# Shaping an antibody against a tail fiber assembly protein

How can an antibody hold a surface where hydrophobic and charged side chains lie side by side? This site, two helical stretches joined by a short loop, posed that problem: nonpolar groups favor burial, while charges and backbone groups need partners if they lose their water. The target was the tail fiber assembly protein of Morganella morganii, and the binder was an antibody Fv.

Target sequence: MTIINGVLTHNHHVKAEREKQRLLSEAKNKITVLQYAVDLGIATEDELAQLDKWKEYVVMKNRTIA

Starting design: VH: EVQLQQSGTVLARPGASVKMSCEASGYDFTKSNVHWVKQRPGQGLEWIGAIVLLLGETSYIQKFKGKAKLTAVTSTTSVYMELSSLTNEDSAVYYCTLSGYLPGDIYWGQGTLVTVSA VL: EIVLTQSPVTLSVTPGDSVSLSCRASRDIYNYLHWFQQTSHESPRLLIKYATTLESGIPSRFSGSGSGTDFTLSINSVETEDFGMYFCQQVLTIRWTFGGGTKLEIK

Modelled complex:
Amino acid sequence: MTIINGVLTHNHHVKAEREKQRLLSEAKNKITVLQYAVDLGIATEDELAQLDKWKEYVVMKNRTIA
Amino acid sequence: EVQLQQSGTVLARPGASVKMSCEASGYDFTKSNVHWVKQRPGQGLEWIGAIVLLLGETSYIQKFKGKAKLTAVTSTTSVYMELSSLTNEDSAVYYCTLSGYLPGDIYWGQGTLVTVSA
Amino acid sequence: EIVLTQSPVTLSVTPGDSVSLSCRASRDIYNYLHWFQQTSHESPRLLIKYATTLESGIPSRFSGSGSGTDFTLSINSVETEDFGMYFCQQVLTIRWTFGGGTKLEIK
């Protein structure tokens, strides 16, 4: 960005917010599949660790302003 | 009514192999997980491994990899565990346990006693 | 590996007493814990599933409480048939783990 004004700064924020929502959606999809493995009683310990990591990620990302 | 019927007592020599069975009835076998659990006299319960029938996948703790082999025959609703290279440490009661896709479904077989002696 | 620690190791009581048995998990296992009884060389008998749900056919003097890492099995007014071993089991993963057990014995 070569010019700083309200319009350019606003567009950068909107783009950052869209990326945040894309990443949250992807993480929620991964959580859903991993949770199914737990619900069915077939989750491996590695899958459980991944589920923990994704849940932490979603909470942290959701609380962070884009 | 869900029932797990296990095969009878085994008397074996060191170095031999044994194959024991677990037959399920009254439940949807194809959507079940069958687990095997070892209990030595006066000791707690030790998970050996499981077969996930929906996926055809097996899982074992490291101690039993190469020692135990789990198989299933879908047409007869039976699961088998083969223990190889038997030692005195393998003398125990072995339980099969069925867990299903319904919440809280867990059923125990009556156990198979294996005695390994010279 | 998810470790379950049961306490006490032994509980000596008189019939009619009320007791509580503890199971502590090495990590959060939510409500993925079962309680079962094992008497004298018999197969385990499921008492409580998912921490709090009483299994069909089990007397209402048995109850379960807790979630996360701390779980309790309670027996209100112990009867003579209740003496034996009690185990907790985690079912969060395909690889099950069991507590070491609590022996409930007659005083």
């Amino acid at each position: 960005m070569t010019i700083i004004n309200g319009v350019l700064t606003h567009n950068h924020h909107v783009k950052a917010e869209r990326e945040k929502q894309r990443l949250l959606s992807e993480a929620k999809n991964k959580i859903t599949v991993l949770q199914y493995a737990v619900d069915l009683g077939i989750a491996t310990e590695d899958e459980l660790a991944q589920l923990d990591k994704w849940k932490e990620y979603v909470v942290m990302k959701n609380r962070t302003i884009a | 009514e869900v029932q797990l019927q296990q095969s009878g007592t085994v008397l074996a020599r060191p170095g031999a192999s044994v194959k024991m069975s677990c037959e399920a009835s009254g439940y949807d076998f194809t959507k079940s997980n069958v687990h095997w659990v070892k209990q030595r006299p006066g000791q707690g319960l030790e998970w050996i491994g499981a077969i996930v029938l929906l996926l055809g996948e097996t899982s074992y703790i490291q101690k039993f990899k190469g020692k135990a082999k789990l198989t299933a025959v879908t047409s007869t609703t039976s699961v088998y565990m083969e223990l190889s290279s038997l030692t005195n440490e393998d003398s125990a009661v072995y339980y099969c346990t069925l867990s299903g896709y319904l919440p809280g479904d867990i059923y125990w077989g009556q156990g198979t006693l294996v005695t390994v002696s010279a | 590996e998810i470790v379950l620690t049961q306490s006490p190791v032994t509980l000596s009581v008189t019939p009619g007493d009320s007791v509580s048995l503890s199971c502590r998990a090495s990590r959060d296992i939510y409500n993925y814990l079962h309680w079962f009884q094992q008497t004298s060389h018999e197969s385990p008998r499921l008492l409580i599933k998912y921490a709090t749900t009483l299994e069909s056919g089990i007397p209402s003097r048995f109850s379960g409480s807790g979630s996360g890492t701390d779980f309790t099995l309670s027996i209100n007014s112990v009867e003579t048939e209740d003496f034996g071993m009690y185990f907790c089991q985690q079912v969060l993963t395909i690889r099950w783990t069991f507590g070491g057990g609590t022996k409930l014995e007659i005083k």

All structures and binding outcomes here were computed, and none was measured. Numbering runs sequentially along each chain, and CDRs are the antibody's binding loops.

Initially, heavy-chain V52 and Y101 rested on target I42 and L40, respectively. Light-chain residues 92 to 94 lay along target I42, A43, E45 and L48, while light-chain R27 and Y32 reached target D52 and D39. This design was the first running best.

## 1. Light-chain R27I + T93L

With light-chain R27I + T93L, predicted binding fell sharply. R27 in CDR-L1 had packed against target L48 and formed a salt bridge with D52, while T93 in CDR-L3 had touched target E45 and L48. No reliable pose emerged. Losing the charge pair or crowding position 93 may have been responsible.

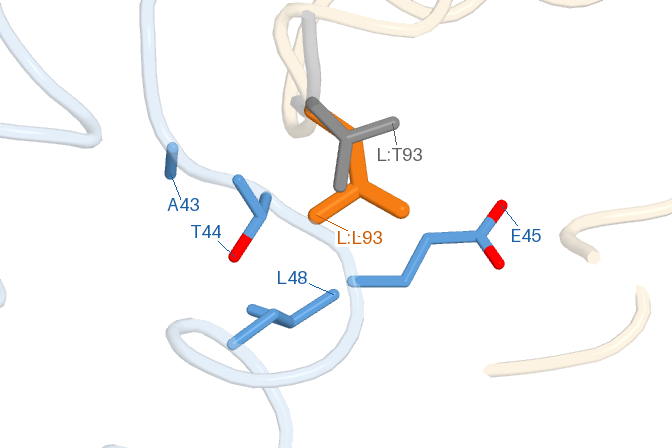
Light-chain T93L is overlaid on the earlier pose near target A43, T44, E45 and L48, with the old side chain gray, the new one orange and target residues blue. The close-ups each come from a single predicted structure, whose polar contacts are dashed; some don't hold up in repeat predictions, and the text doesn't count them.

## 2. Heavy-chain L55V + light-chain I94V

The heavy-chain L55V + light-chain I94V variant showed poorer predicted binding. L55 in CDR-H2 had only grazed target I42, whereas I94 in CDR-L3 had packed against I42 and A43 and shared a backbone hydrogen bond with A43. The variant could not be placed confidently. Each mutation removed a carbon, perhaps leaving target I42 less well covered.

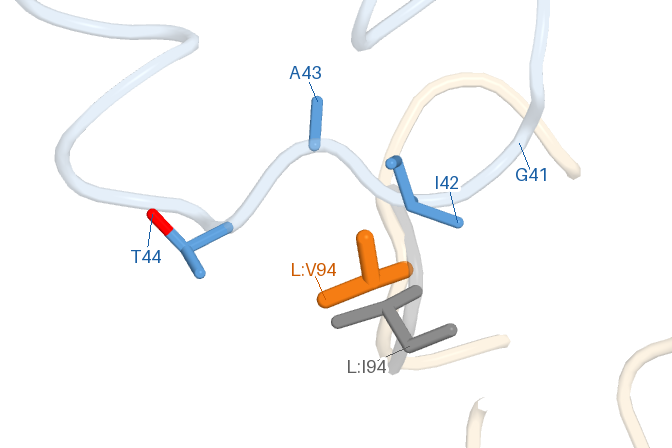
Light-chain I94V is overlaid on the earlier pose beside target G41 through T44.

## 3. Light-chain Y30M + L92G

Once light-chain Y30M + L92G was in place, the binder was predicted to hold the target more loosely. Y30 in CDR-L1 had brushed target D52 and K55, and L92 in CDR-L3 had rested on target L48. The resulting pose was uncertain. Glycine has no side chain to bury, a plausible cost, though the two mutations were not separated.

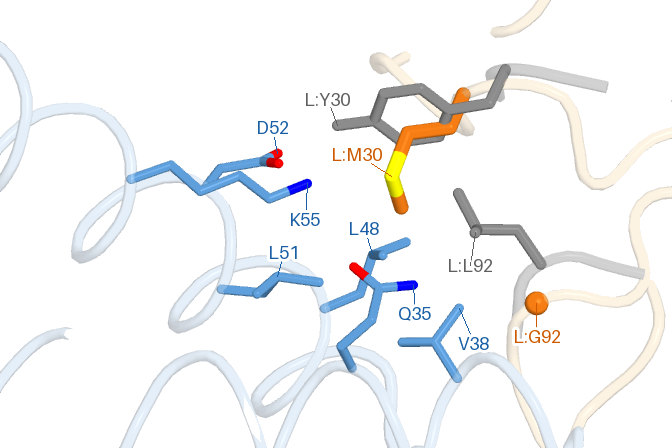
Light-chain Y30M + L92G is shown with target Q35, V38, L48, L51, D52 and K55.

## 4. Heavy-chain Y101V + light-chain R27N

Heavy-chain Y101V + light-chain R27N undermined the modelled interaction. Y101 in CDR-H3 had packed against target L40, and R27 had reached target L48 and D52. No dependable pose remained. Both replacements were shorter and may have fallen short of those partners.

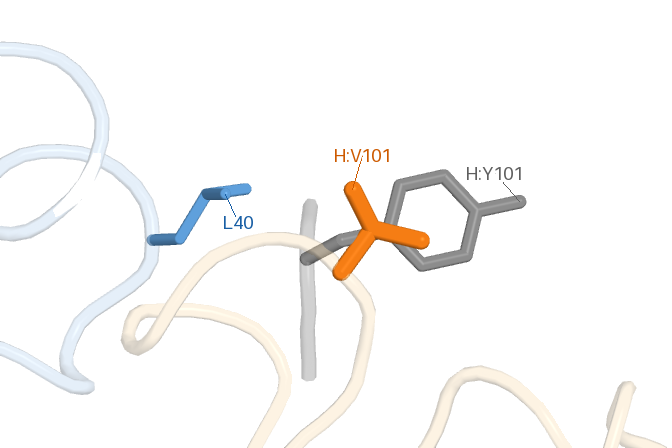
Heavy-chain Y101V is shown beside target L40.

## 5. Light-chain R27Y + Y32N

Once light-chain R27Y + Y32N was introduced, the binder was predicted to be neither appreciably tighter nor weaker. Tyrosine at 27 kept the packing on target L48 and replaced the D52 salt bridge with a hydrogen bond. Asparagine at 32, also in CDR-L1, lost the old packing on target V38 and hydrogen bond to D39.

New contacts, heavy-chain L102 with target G41 and light-chain I94 with target T44, may have compensated. The starting design remained the running best.

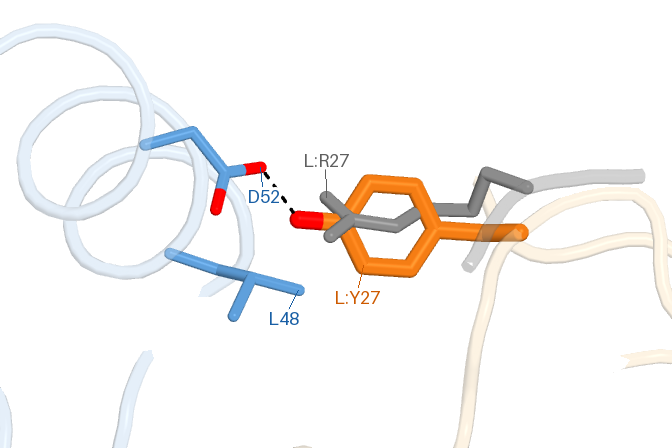
Light-chain R27Y is shown with target L48 and D52.

## 6. Heavy-chain N33I

For heavy-chain N33I, the computed binding verdict was unfavorable. N33 in CDR-H1 had made only glancing contact with target L40, G41 and I42, and the variant had no convincing pose. Isoleucine would seem suited to such nonpolar neighbors, so the contacts did not explain the loss in this background.

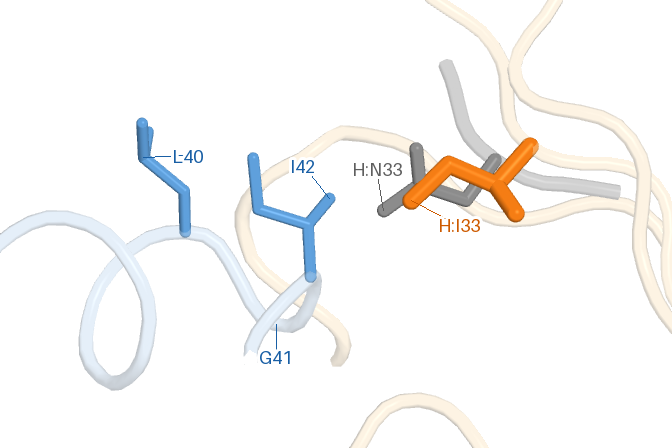
Heavy-chain N33I is shown near target L40, G41 and I42.

## 7. Heavy-chain Y101M + light-chain L92I

With heavy-chain Y101M + light-chain L92I, predicted binding went up. Methionine touched target L40 more lightly than tyrosine had, isoleucine kept the packing on target L48, and light-chain Y30 gained a hydrogen bond to target K55. The interface may have settled into a better fit, though neither mutation could be credited alone. Both were carried forward in the new running best.

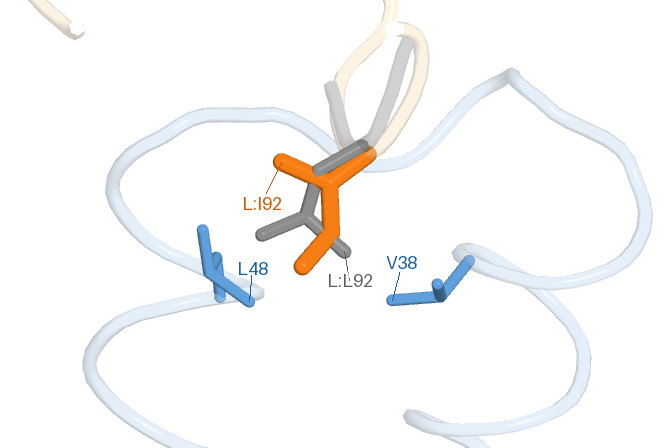
Light-chain L92I is shown with target V38 and L48.

## 8. Light-chain R27I + Y32I

The light-chain R27I + Y32I variant showed much poorer predicted binding. R27 had paired with target D52, and Y32 had packed on target V38 while hydrogen-bonding to Q35 and D39. No trustworthy pose was found. Isoleucine side chains cannot form hydrogen bonds, so both target aspartates probably lost their partners at once.

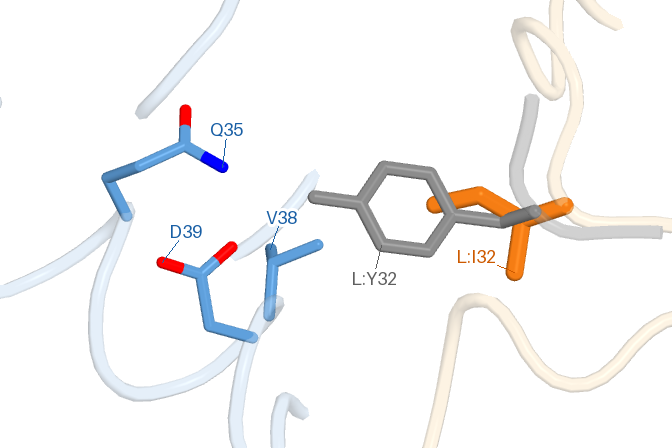
Light-chain Y32I is shown with target Q35, V38 and D39.

## 9. Light-chain Y32R + I94M

Once light-chain Y32R + I94M was made, the binder was expected to grip the target more loosely. Arginine formed a salt bridge with target D39 but gave up tyrosine's contacts with Q35 and V38. Methionine preserved the packing on target I42 and the backbone bond to A43. The new charge pair apparently could not offset lost contacts or altered shape.

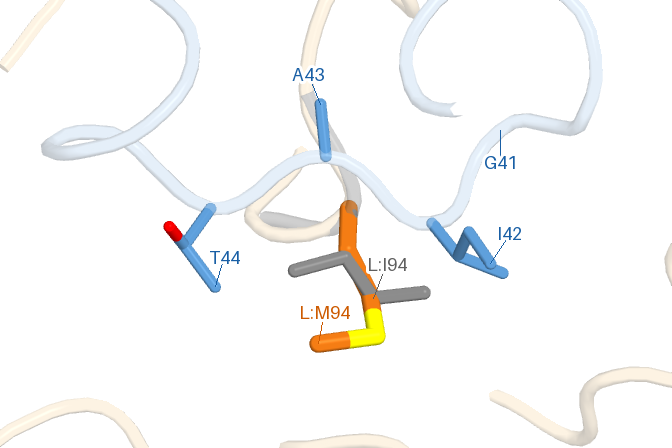
Light-chain I94M is shown beside target G41 through T44.

## 10. Light-chain Y30G + I94Y

Due to light-chain Y30G + I94Y, the predicted interaction was weakened. Glycine removed the hydrogen bond to target K55. Tyrosine at 94 kept the contacts with target I42 and A43 and added T44, but heavy-chain V52 lost its hold on target I42. The larger ring may have gained one contact by displacing another.

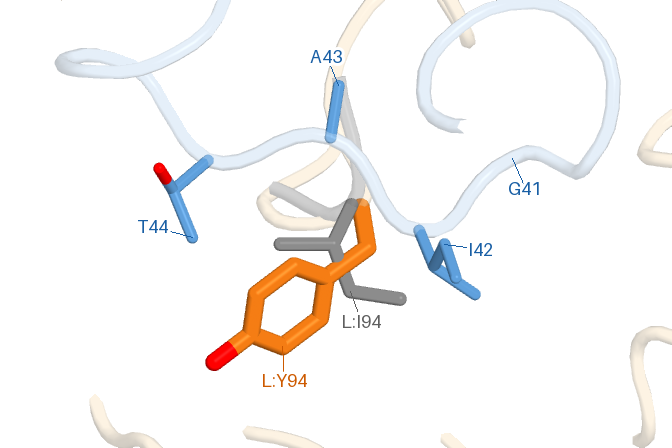
Light-chain I94Y is shown beside target G41 through T44.

## 11. Light-chain I94T + R95N

Once light-chain I94T + R95N was introduced, the design became a far weaker binder in the prediction. I94 had covered target I42, and its CDR-L3 neighbor R95 had formed a salt bridge with target E45. The pose was no longer well defined. Reduced hydrophobic surface and the missing charge could both have contributed.

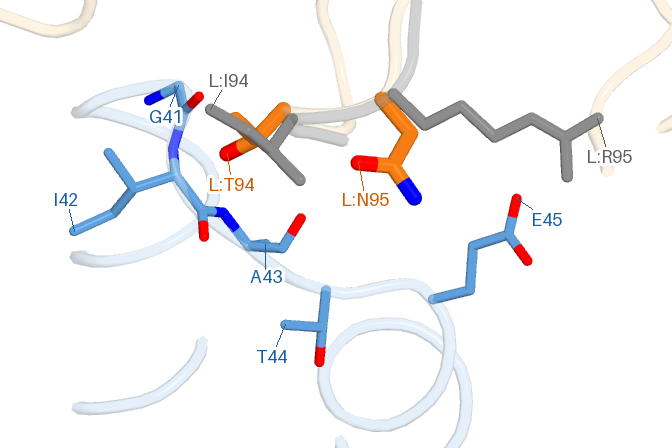
Light-chain I94T + R95N is overlaid on the earlier pose beside target G41 through E45.

## 12. Heavy-chain N33F + light-chain R95A

Looking at heavy-chain N33F + light-chain R95A, the predicted effect on binding was unfavorable. N33 had skimmed target L40 through I42, and R95 had paired with target E45. The variant lacked a reliable pose. Alanine could not maintain the salt bridge, and phenylalanine may have crowded the target loop.

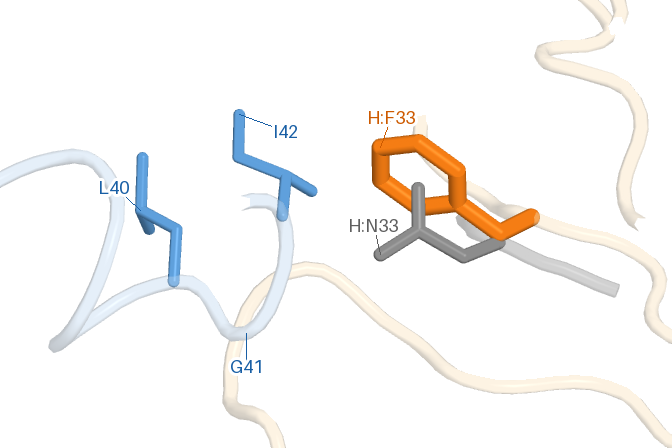
Heavy-chain N33F is shown near target L40, G41 and I42.

## 13. Heavy-chain P103Q + light-chain Y30S

With heavy-chain P103Q + light-chain Y30S, predicted binding stayed about level. P103 in CDR-H3 had packed on target L40, and Y30 had hydrogen-bonded to target K55. Neither replacement made a lasting contact, but heavy-chain L102 now packed on target L40, possibly compensating. The running best was unchanged.

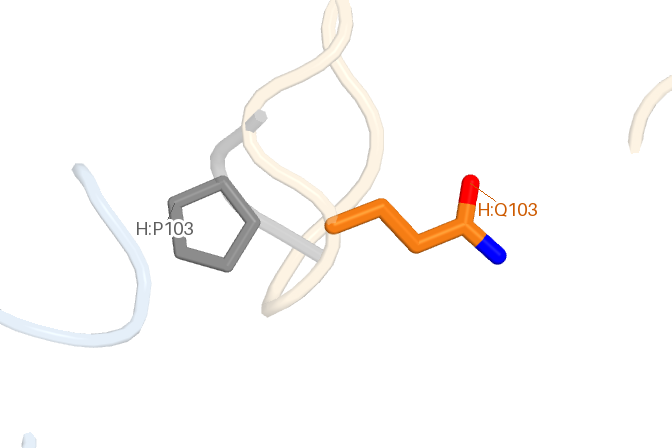
Heavy-chain P103Q is shown with the old binder overlaid on the new pose and no target residue close enough to draw.

## 14. Light-chain I94F

The light-chain I94F variant showed far poorer predicted binding. Isoleucine had packed on target I42 and made the backbone bond to A43, whereas phenylalanine yielded no credible pose. Since this mutation stood alone and both residues are hydrophobic, shape probably mattered more here than hydrophobicity.

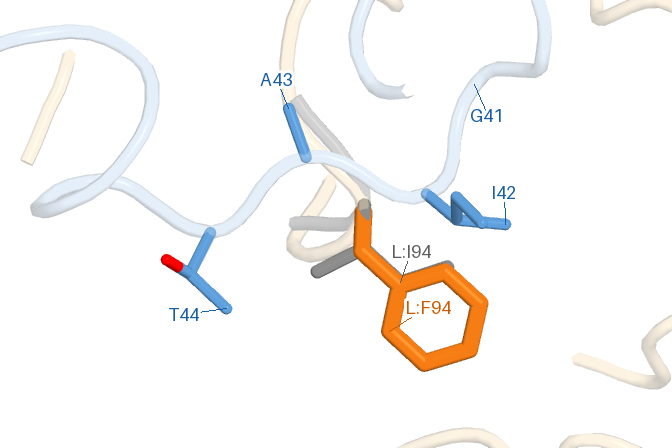
Light-chain I94F is shown beside target G41 through T44.

## 15. Heavy-chain L102G

Once heavy-chain L102G was made, the binder was predicted to hold the target more tightly. In the running best, this CDR-H3 leucine had no consistent target contact. Glycine formed a backbone-to-backbone hydrogen bond with target L40, probably because its small size and flexibility let the main chain approach. This candidate became the running best.

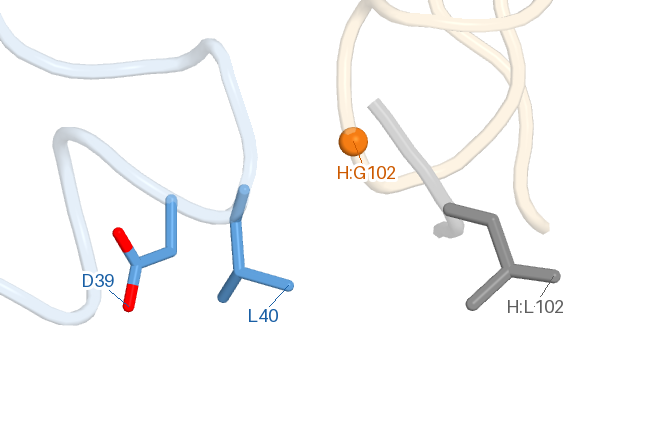
Heavy-chain L102G is shown with target D39 and L40.

## 16. Heavy-chain N33I + light-chain T93V

Heavy-chain N33I + light-chain T93V reinforced the modelled interaction. Isoleucine turned a glancing contact into packing on target I42, which heavy-chain M101 now also reached. Valine, shaped like threonine but nonpolar, kept the contacts with target T44, E45 and L48 and added A43. Both mutations joined the running best.

N33I alone had lowered predicted binding in candidate 6. Its effect may have depended on the mutations accumulated since, or T93V may have supplied the gain.

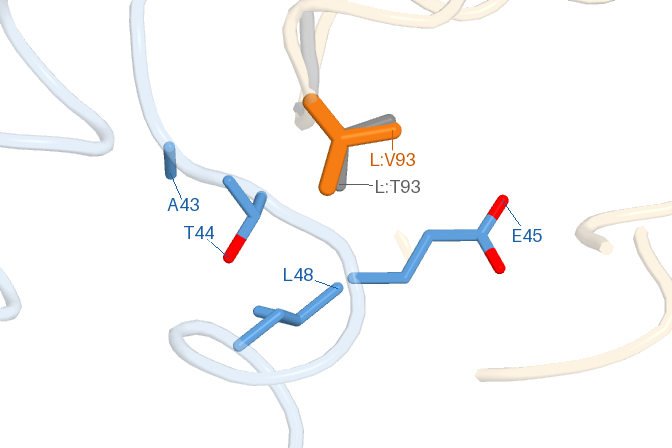
Light-chain T93V is shown with target A43, T44, E45 and L48.

## 17. Heavy-chain V34I

Once heavy-chain V34I was introduced, predicted binding was essentially no tighter and no weaker. Neither side chain at this CDR-H1 position steadily touched the target, so the extra carbon probably had little to act on. The mutation was not kept.

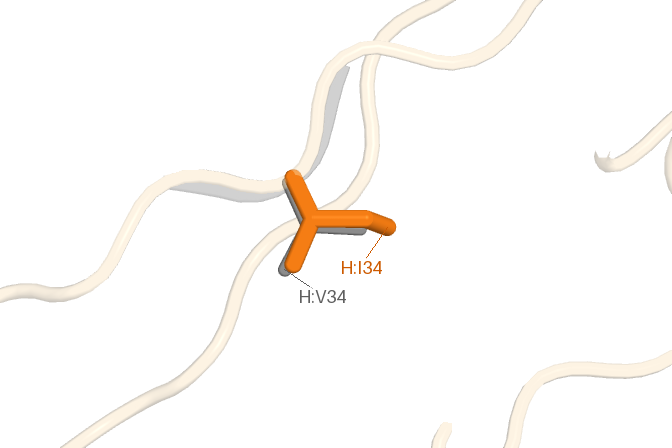
Heavy-chain V34I is shown with no target residue close enough to draw.

## 18. Heavy-chain E57R

For heavy-chain E57R, the computed binding verdict was strongly unfavorable. E57 in CDR-H2 had no persistent target contact, yet the charge reversal left no confident pose. The contacts did not explain this result, and the mutation was discarded.

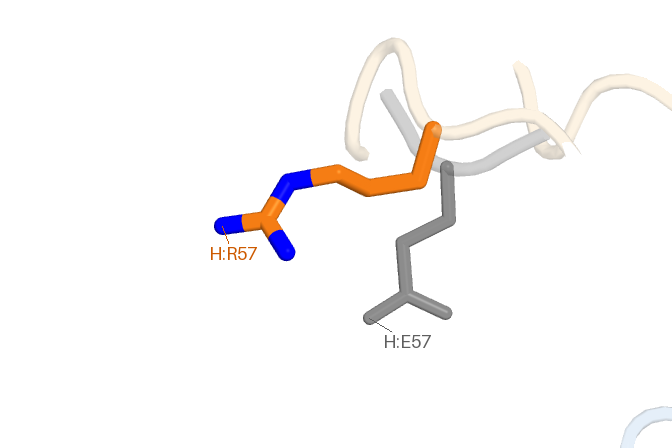
Heavy-chain E57R is overlaid on the earlier pose, with no target residue close enough to draw.

## What the predictions favored

Candidate 16 was the overall best, carrying heavy-chain N33I + Y101M + L102G and light-chain L92I + T93V. Its predicted binding was far better than that of the starting design, although its interface was modelled with only moderate confidence.

Final design: VH: EVQLQQSGTVLARPGASVKMSCEASGYDFTKSIVHWVKQRPGQGLEWIGAIVLLLGETSYIQKFKGKAKLTAVTSTTSVYMELSSLTNEDSAVYYCTLSGMGPGDIYWGQGTLVTVSA VL: EIVLTQSPVTLSVTPGDSVSLSCRASRDIYNYLHWFQQTSHESPRLLIKYATTLESGIPSRFSGSGSGTDFTLSINSVETEDFGMYFCQQVIVIRWTFGGGTKLEIK

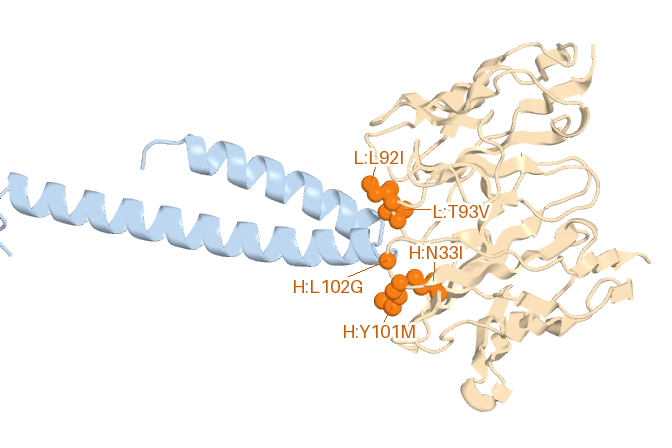
The whole final complex shows the target in pale blue, the binder in pale orange and the side chains that differ from the start as orange spheres.

The predictions favored closely fitted nonpolar side chains around target I42, supplied by heavy-chain I33, V52 and M101 and light-chain I94. Light-chain I92 and V93 covered target L48. Two backbone hydrogen bonds anchored this region, from heavy-chain G102 to target L40 and from light-chain I94 to target A43.

At the edges, the predictions favored long side chains with polar tips: light-chain R27 for target D52, Y32 for target D39 and Y30 for target K55. These allowed some latitude, since candidates with tyrosine at 27, asparagine at 32 or serine at 30 held level as other contacts appeared.

The clearest changes to avoid were replacing light-chain I94, especially with phenylalanine, and placing arginine at heavy-chain 57. Candidates that shortened light-chain R27, removed light-chain R95 or put glycine at light-chain 92 also lost predicted binding, though always alongside another mutation. Overall, the predictions favored snug aliphatic packing, room for backbones to meet and polar partners for the surrounding charges.